# Editing a helical minibinder against an MpsC domain protein

The target is a protein from Bacillota, annotated as a Na+-translocating membrane potential-generating system MpsC domain-containing protein. The sequence used here may be just one domain of it.

Target sequence: MGDNLINAFSREKTKPKLSEQQRKKLQHEFKLHMEQYFKQKLGKGVDYTKVTICEDMLVIRGEGFLTEPEKFIAQTPSGRRTIRAARSHVALQHFQDNIRYFEEKLGAKVIHNIGGMEPDKDFWMNTLIFDRSFT

Starting binder sequence: GRRRDDADEELAEAKREIGIQGDFLIFLLSVYREIIREQLAEISASGANSEEARAAKRQILAEAADFRPQARRQFDLSPERMLRRARRRRRRR

Backbone model:
Amino acid sequence: MGDNLINAFSREKTKPKLSEQQRKKLQHEFKLHMEQYFKQKLGKGVDYTKVTICEDMLVIRGEGFLTEPEKFIAQTPSGRRTIRAARSHVALQHFQDNIRYFEEKLGAKVIHNIGGMEPDKDFWMNTLIFDRSFT
Amino acid sequence: GRRRDDADEELAEAKREIGIQGDFLIFLLSVYREIIREQLAEISASGANSEEARAAKRQILAEAADFRPQARRQFDLSPERMLRRARRRRRRR
Repeated sequence: MGDNLINAFSREKTKPKLSEQQRKKLQHEFKLHMEQYFKQKLGKGVDYTKVTICEDMLVIRGEGFLTEPEKFIAQTPSGRRTIRAARSHVALQHFQDNIRYFEEKLGAKVIHNIGGMEPDKDFWMNTLIFDRSFT
Repeated sequence: GRRRDDADEELAEAKREIGIQGDFLIFLLSVYREIIREQLAEISASGANSEEARAAKRQILAEAADFRPQARRQFDLSPERMLRRARRRRRRR
């Protein structure tokens, strides 16, 4: 009764912070979700993905995301500009495809979506900022 | 028999992945083409009609013309080679 009642109160009156177990579980679930999404959309998996939930932020980092065409053109300044431009479009599309999923899982609304990429290092990072803190 | 069915399934998956990567390559090439177009337009908008401006345009176009053949040579999009890679990954697991 007591612990279950406390959880029921949290649902009715306030949105509770994530426990450490809940946070780690969501981070793992989001990691797998993102890896599957990009494999399905770009035909290439990822070498390394890390998802971090901290305060009001969901941070997604990746290494080894570049497809073989991208690795080839990354050797020139025009090619790196091309990668950044193309990947900005991909990031927008993935945000549009996945915003509802993240908001439902976290019980919050996204208010900022910021990302970037370093093609030379085969590295990218996307940060979603929400309208409440989770930790 | 069974081994052939498994190989056919792996080949079909490799073909799907190659198709998706090919679609992304087409998109990537369209973005590259737009970047080149913007660079050329920038030179033209500067009002430059000097030999230096024309040389810069020629160099940009020469680099763009080299890109597609090199990209094809660098890609291993053979379904059979993809299948061999998939088989090696399964055997190593």

The site draws on two stretches of the target. One runs from Lys39 to Lys44, where a helix gives way to a loop. The other, mostly helical, runs from Thr67 to Val90 and mixes nonpolar, polar and charged side chains.

Every structure and outcome here is a computed prediction, untested by experiment. The starting design is a helical minibinder of 93 residues that the model cannot place reliably on the target, so its contacts are unknown. Each mutant is made from, and compared with, the best design so far, called the template.

## Y32M and F67D

Two binder aromatics go: Tyr32 in helix 1 becomes methionine, and Phe67 in helix 2 becomes aspartate. Predicted binding is reduced. Neither design has a trustworthy pose, so contacts cannot say why.

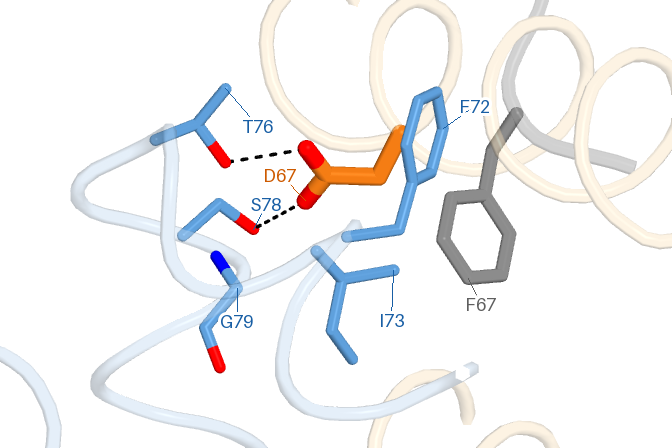
F67D near target Phe72, Ile73 and Thr76, with the old side chain gray, the new one orange and target residues blue. Dashes in these pictures mark polar contacts in a single prediction; a bond that most other predictions lack is treated as absent in the text.

## Y32P and I35V

In binder helix 1, Tyr32 becomes proline and Ile35 shortens to valine. This mutant is predicted to bind worse. Proline tends to break helices, which makes it a plausible cause, though the edits are not separated.

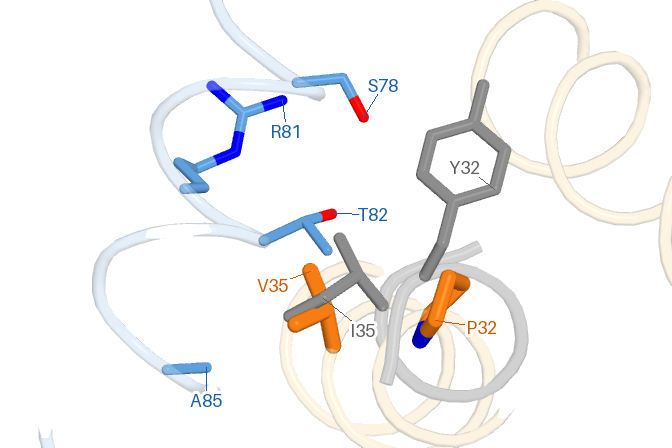
Y32P and I35V with target Ser78, Arg81, Thr82 and Ala85.

## V31A and F67Y

Binder Val31, in helix 1, shrinks to alanine, while Phe67 gains a hydroxyl. Predicted affinity decreases. Either the lost nonpolar bulk or the added polar group could be responsible.

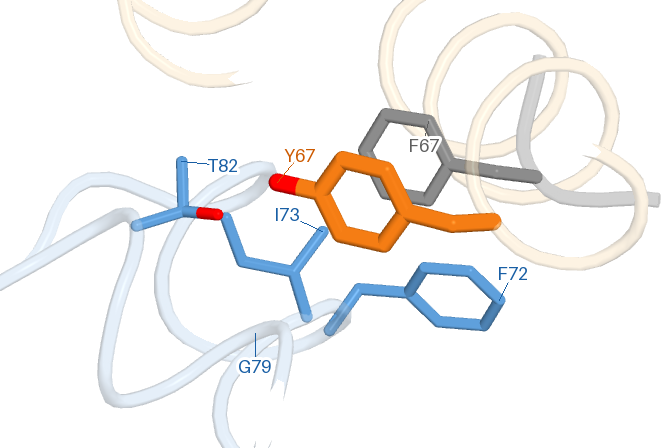
F67Y with target Phe72, Ile73 and Thr82.

## L25N and F27Y

Both edits make binder helix 1 more polar, with asparagine replacing Leu25 and tyrosine replacing Phe27. By the model, the mutant is less likely to bind. This stretch may need its hydrophobic character.

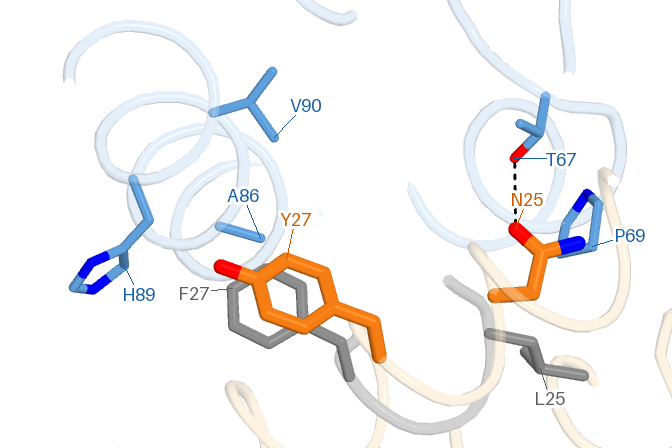
L25N and F27Y with target Pro69, Ala86 and His89.

## V31I

Binder Val31 grows by one carbon to isoleucine. Predicted binding is essentially unchanged, perhaps because the two branched, nonpolar side chains are so alike. The edit is not kept.

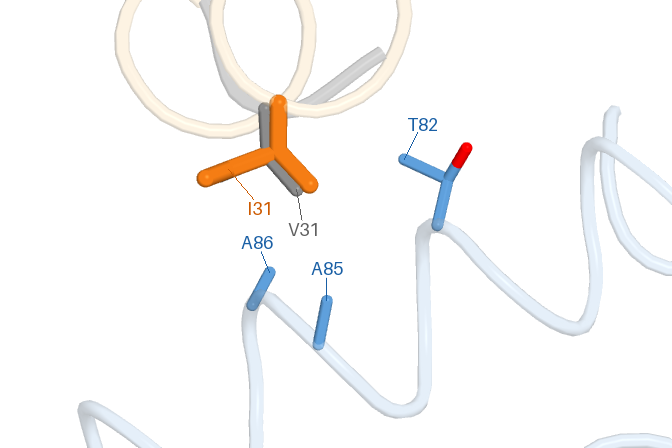
V31I with target Thr82, Ala85 and Ala86.

## F24W and F75Y

The binder's Phe24, in helix 1, becomes tryptophan, and its loop residue Phe75 becomes tyrosine. Predicted affinity stays about level, and the template stands. Exchanging one aromatic for another leaves the pose uncertain.

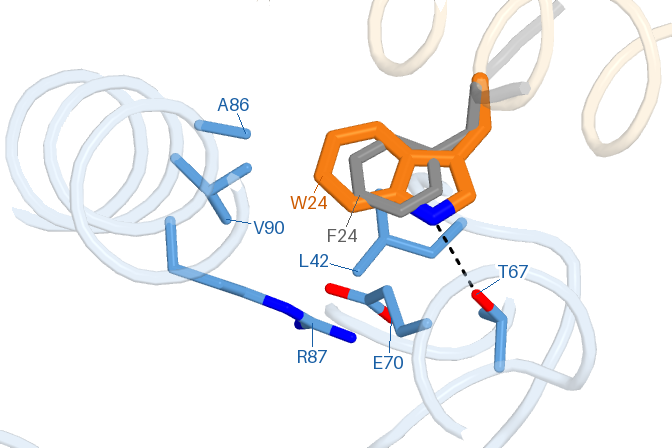
F24W with target Leu42, Glu70 and Arg87.

## Q74Y and F75I

Tyrosine replaces Gln74 in binder helix 2, and isoleucine replaces the neighboring Phe75. The mutant is predicted to bind about as well as the template and is set aside. The edits could be neutral or could cancel each other.

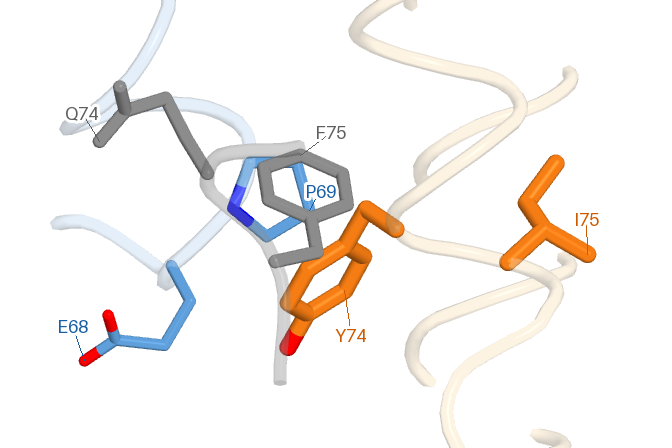
Q74Y and F75I with target Glu68 and Pro69, the old binder laid onto the new pose.

## F24M and F67Q

Binder Phe24 becomes methionine and Phe67 becomes glutamine. The result is inferior by the score. Trading rigid rings for flexible chains may cost packing, but there is no dependable pose to confirm it.

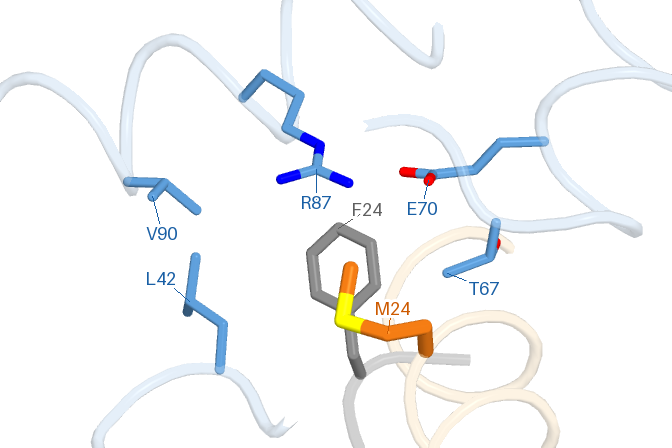
F24M with target Leu42, Thr67 and Glu70.

## F27K

Lysine takes the place of binder Phe27. Predicted binding is reduced. Since this edit comes alone, it suggests that a nonpolar ring suits the position better than a flexible, charged chain.

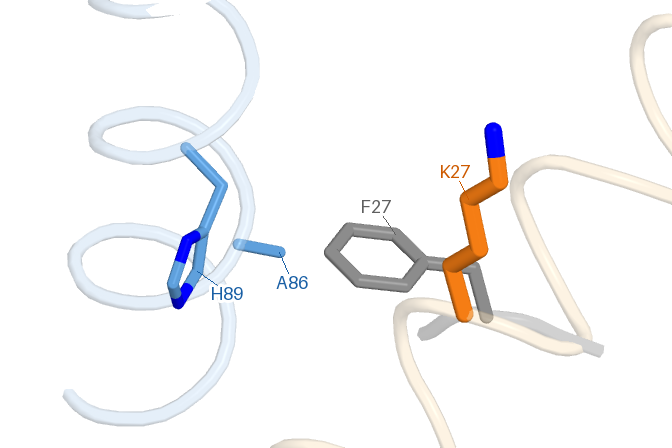
F27K with target Ala86 and His89.

## F24L and L28Y

Binder Phe24 becomes leucine, and Leu28, one helical turn along, becomes tyrosine. Predicted affinity decreases. A ring at position 28 apparently does not substitute for one at 24, although either edit could be at fault.

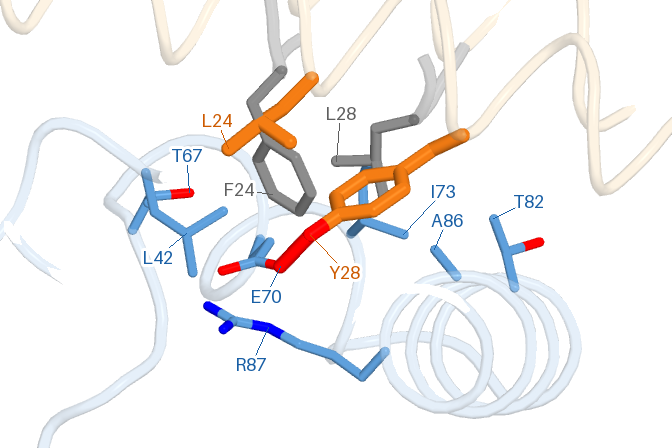
F24L and L28Y with target Leu42, Glu70, Ile73 and Thr82.

## F24K

Binder Phe24 now changes to lysine, with no other edit. The mutant is predicted to bind worse. The loss of a broad hydrophobic surface is a likely reason, though the binder's placement remains unresolved.

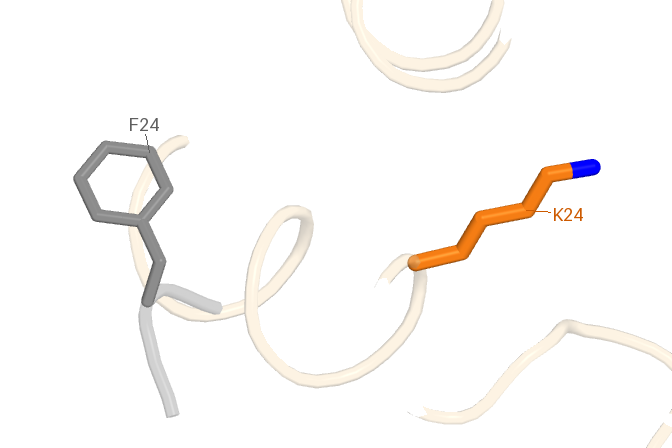
F24K, with the old binder laid onto the new pose and no target residue close enough to draw.

## R68T

In binder helix 2, the long, positive Arg68 becomes a small, neutral threonine. Predicted binding is improved, and this mutant becomes the template.

The model now settles on a pose, with binder helix 1 reaching target Leu42 and helix 2 lying against target Ile73 and Thr76. Thr68 itself makes no consistent contact with the target, so its effect is probably indirect, perhaps through the binder's charge or the way its helices fit together.

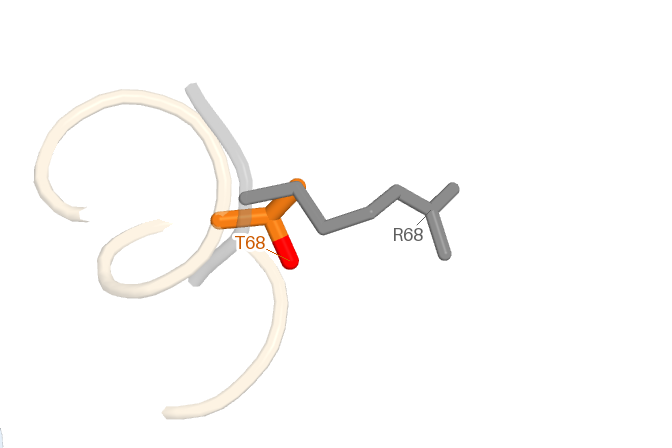
R68T, with no target residue close enough to draw.

## F24L and E63D

Binder Phe24, which rests against target Leu42, Thr67 and Glu70, becomes leucine. Glu63 in binder helix 2, which touches target Thr76, shortens to aspartate. Predicted affinity decreases sharply, and the pose is uncertain again. Both replacements are smaller and may fall short of their partners.

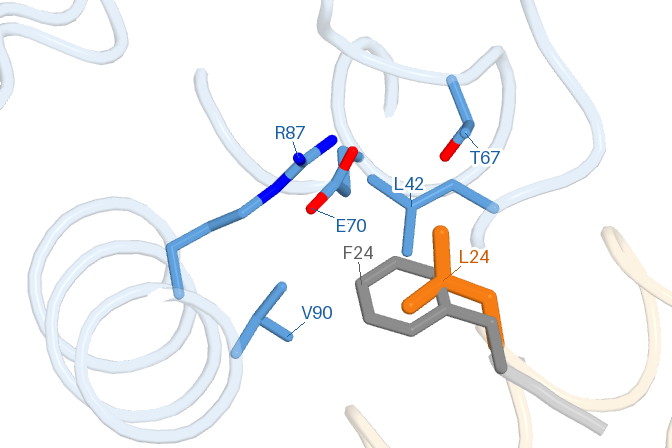
F24L with target Leu42, Thr67 and Glu70.

## F24V

A single edit puts valine in place of binder Phe24, removing the ring that meets target Leu42, Thr67 and Glu70. The mutant is far less likely to bind, by the model, and has no reliable placement. The ring spans both stretches of the site, and valine is probably too short to do so.

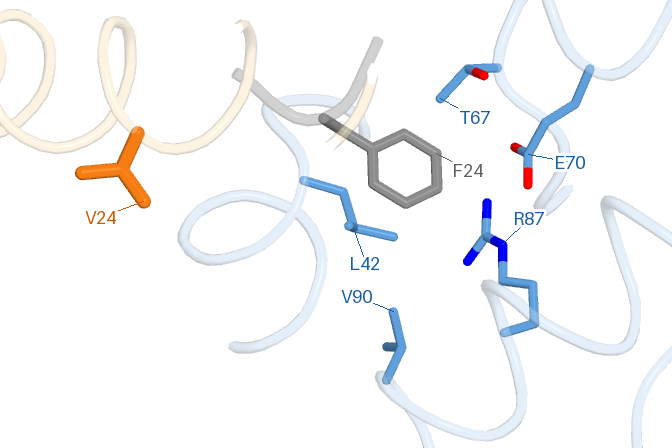
F24V laid onto the earlier design's pose, with target Leu42, Thr67 and Glu70.

## F67N and R85E

Binder Phe67, which leans on target Ile73, becomes asparagine. Arg85 in binder helix 3, with no regular target partner, becomes glutamate. Predicted binding is greatly reduced, and the defined pose is lost. The missing ring could matter, as could an indirect effect of reversing the charge.

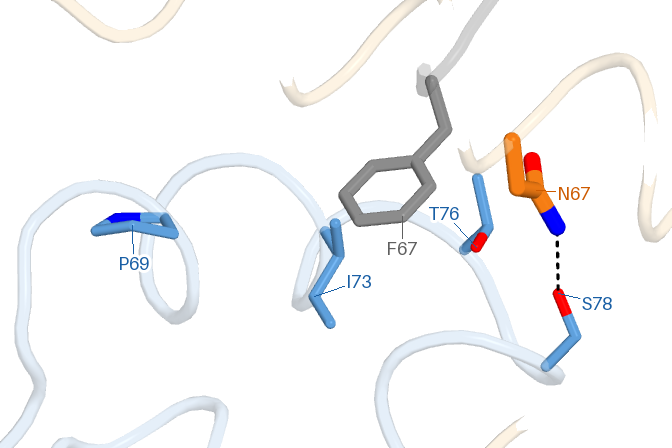
F67N with target Pro69, Ile73 and Thr76.

## I20M and F67N

Ile20 in binder helix 1, which sits against target Leu42 and Gly43, becomes methionine. Binder Phe67, on target Ile73, again becomes asparagine. This mutant is predicted to bind far better, and both edits enter the template.

Met20 keeps the old partners and adds target Gln40, while Asn67 meets target Phe72 instead of Ile73. Binder Gln21 gains a backbone-to-backbone hydrogen bond with target Leu42 and a contact with Lys44. Binder Ile35 reaches target Thr82, and binder Phe24 loses target Thr67.

These scattered changes suggest that the binder reseats itself, though neither edit can take sole credit. F67N is evidently tolerable here, so the previous loss may reflect R85E or that particular pairing.

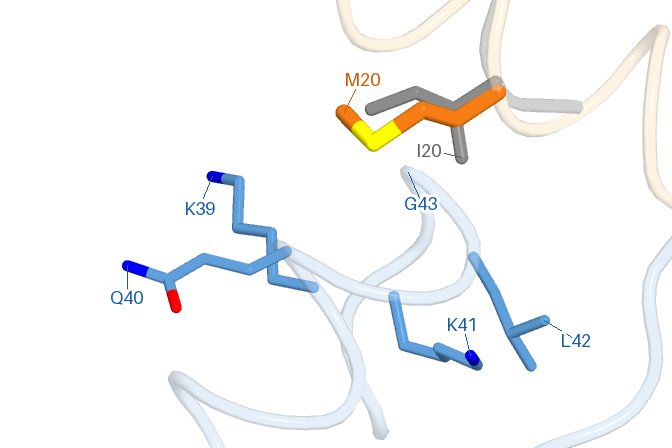
I20M with target Gln40, Leu42 and Gly43.

## E42D and Q74N

Glu42 in binder helix 1 forms a salt bridge with target Arg81, and binder Gln74 lies against target Glu68, Pro69 and Phe72. Each is shortened by one carbon, to aspartate and asparagine respectively. The mutant is far inferior by the score and cannot be placed with confidence. The acid and amide groups survive, so lost reach or weaker helix formation is the likely problem, at one or both positions.

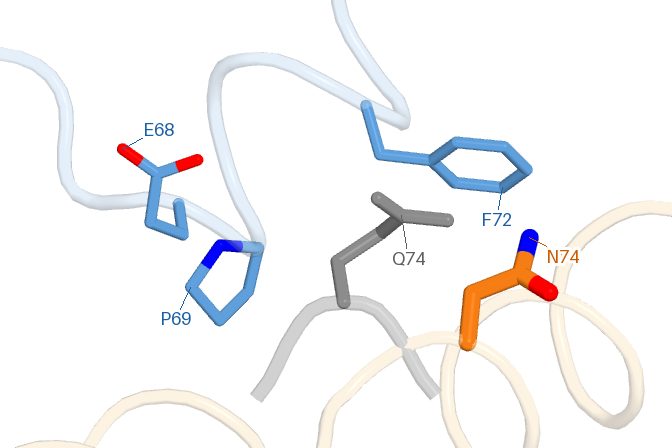
Q74N with target Glu68, Pro69 and Phe72.

## M20I and I35V

Binder Met20, touching target Gln40, Leu42 and Gly43, reverts to isoleucine. Binder Ile35, against target Arg81 and Thr82, becomes valine. Predicted affinity increases, making this the template.

Val35 keeps both partners. Ile20 holds target Leu42 and Gly43 but gives up Gln40, and binder Gln21 loses its backbone hydrogen bond to target Leu42. These contacts do not explain the gain, but neither the methionine nor that bond appears essential.

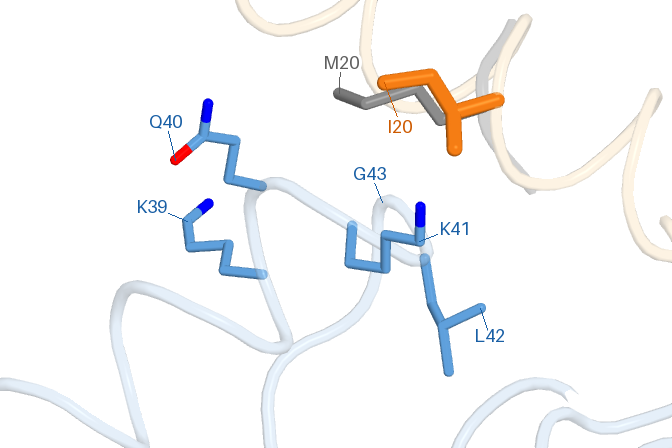
M20I with target Gln40, Leu42 and Gly43.

## I20V and F24Y

Binder Ile20, on target Leu42 and Gly43, becomes valine. Binder Phe24, now among target Leu42, Glu70 and Arg87, becomes tyrosine. Predicted binding is about unchanged, so the template stays.

Val20 adds a contact with target Lys41. Tyr24 keeps the ring's partners, adds target Thr67, and hydrogen bonds to target Glu70 and Arg87, while binder Leu28 loses target Thr82. The new bonds may only repay the cost of taking a hydroxyl out of water.

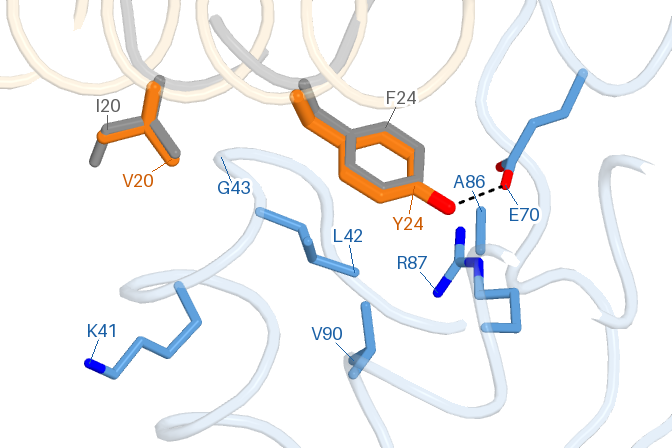
I20V and F24Y with target Lys41, Leu42, Glu70 and Arg87.

## The final design: I35V, F67N and R68T

The best design comes from the M20I and I35V step and differs from the start by I35V, F67N and R68T. It is predicted to bind far better than the starting design, with a confidently modelled interface.

Final binder sequence: GRRRDDADEELAEAKREIGIQGDFLIFLLSVYREVIREQLAEISASGANSEEARAAKRQILAEAADNTPQARRQFDLSPERMLRRARRRRRRR

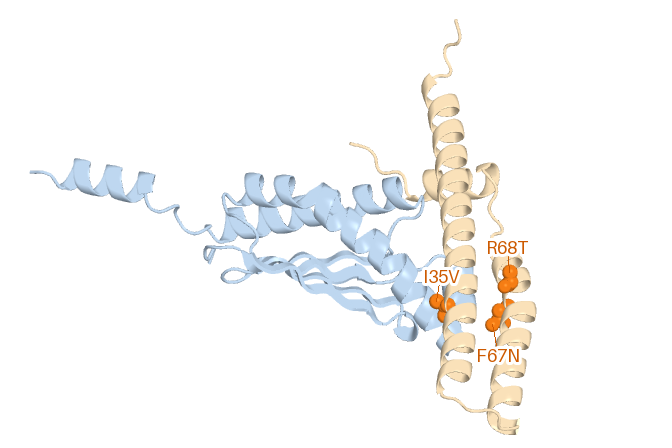
The whole final complex, with the target pale blue, the binder pale orange and side chains that differ from the start as orange spheres.

## What this target wants from a binder

The predictions favor a long helix with a hydrophobic middle. The clearest preference is for an aromatic ring at binder position 24, against target Leu42, Glu70 and Arg87. Tyrosine and tryptophan appear tolerated in paired edits, whereas valine or lysine alone reduces predicted binding.

Around that ring, binder Ile20 covers target Leu42 and Gly43, at a position that seems to accept several nonpolar chains. Binder Leu25 and Leu28 meet target Pro69, binder Phe27 lies on target Ala86 and His89, and binder Val31, Tyr32 and Val35 gather around target Thr82.

Polar residues flank this patch. At one end, binder Glu17 forms a salt bridge with target Lys39, and binder Gln21 hydrogen bonds to the backbone of target Gly43. At the other, binder Glu38 and Glu42 pair with target Arg81, and binder Gln39 hydrogen bonds to target Ser78. On binder helix 2, Asn67, Gln70 and Gln74 rest against target Phe72, Glu63 touches target Thr76, and threonine is favored over arginine at position 68.

The predictions argue against lysine at binder positions 24 and 27 and against shrinking the ring at 24. With less certainty, because the edits come in pairs, they also disfavor proline at 32, a charge reversal at 85, and shorter side chains at 42, 63 and 74.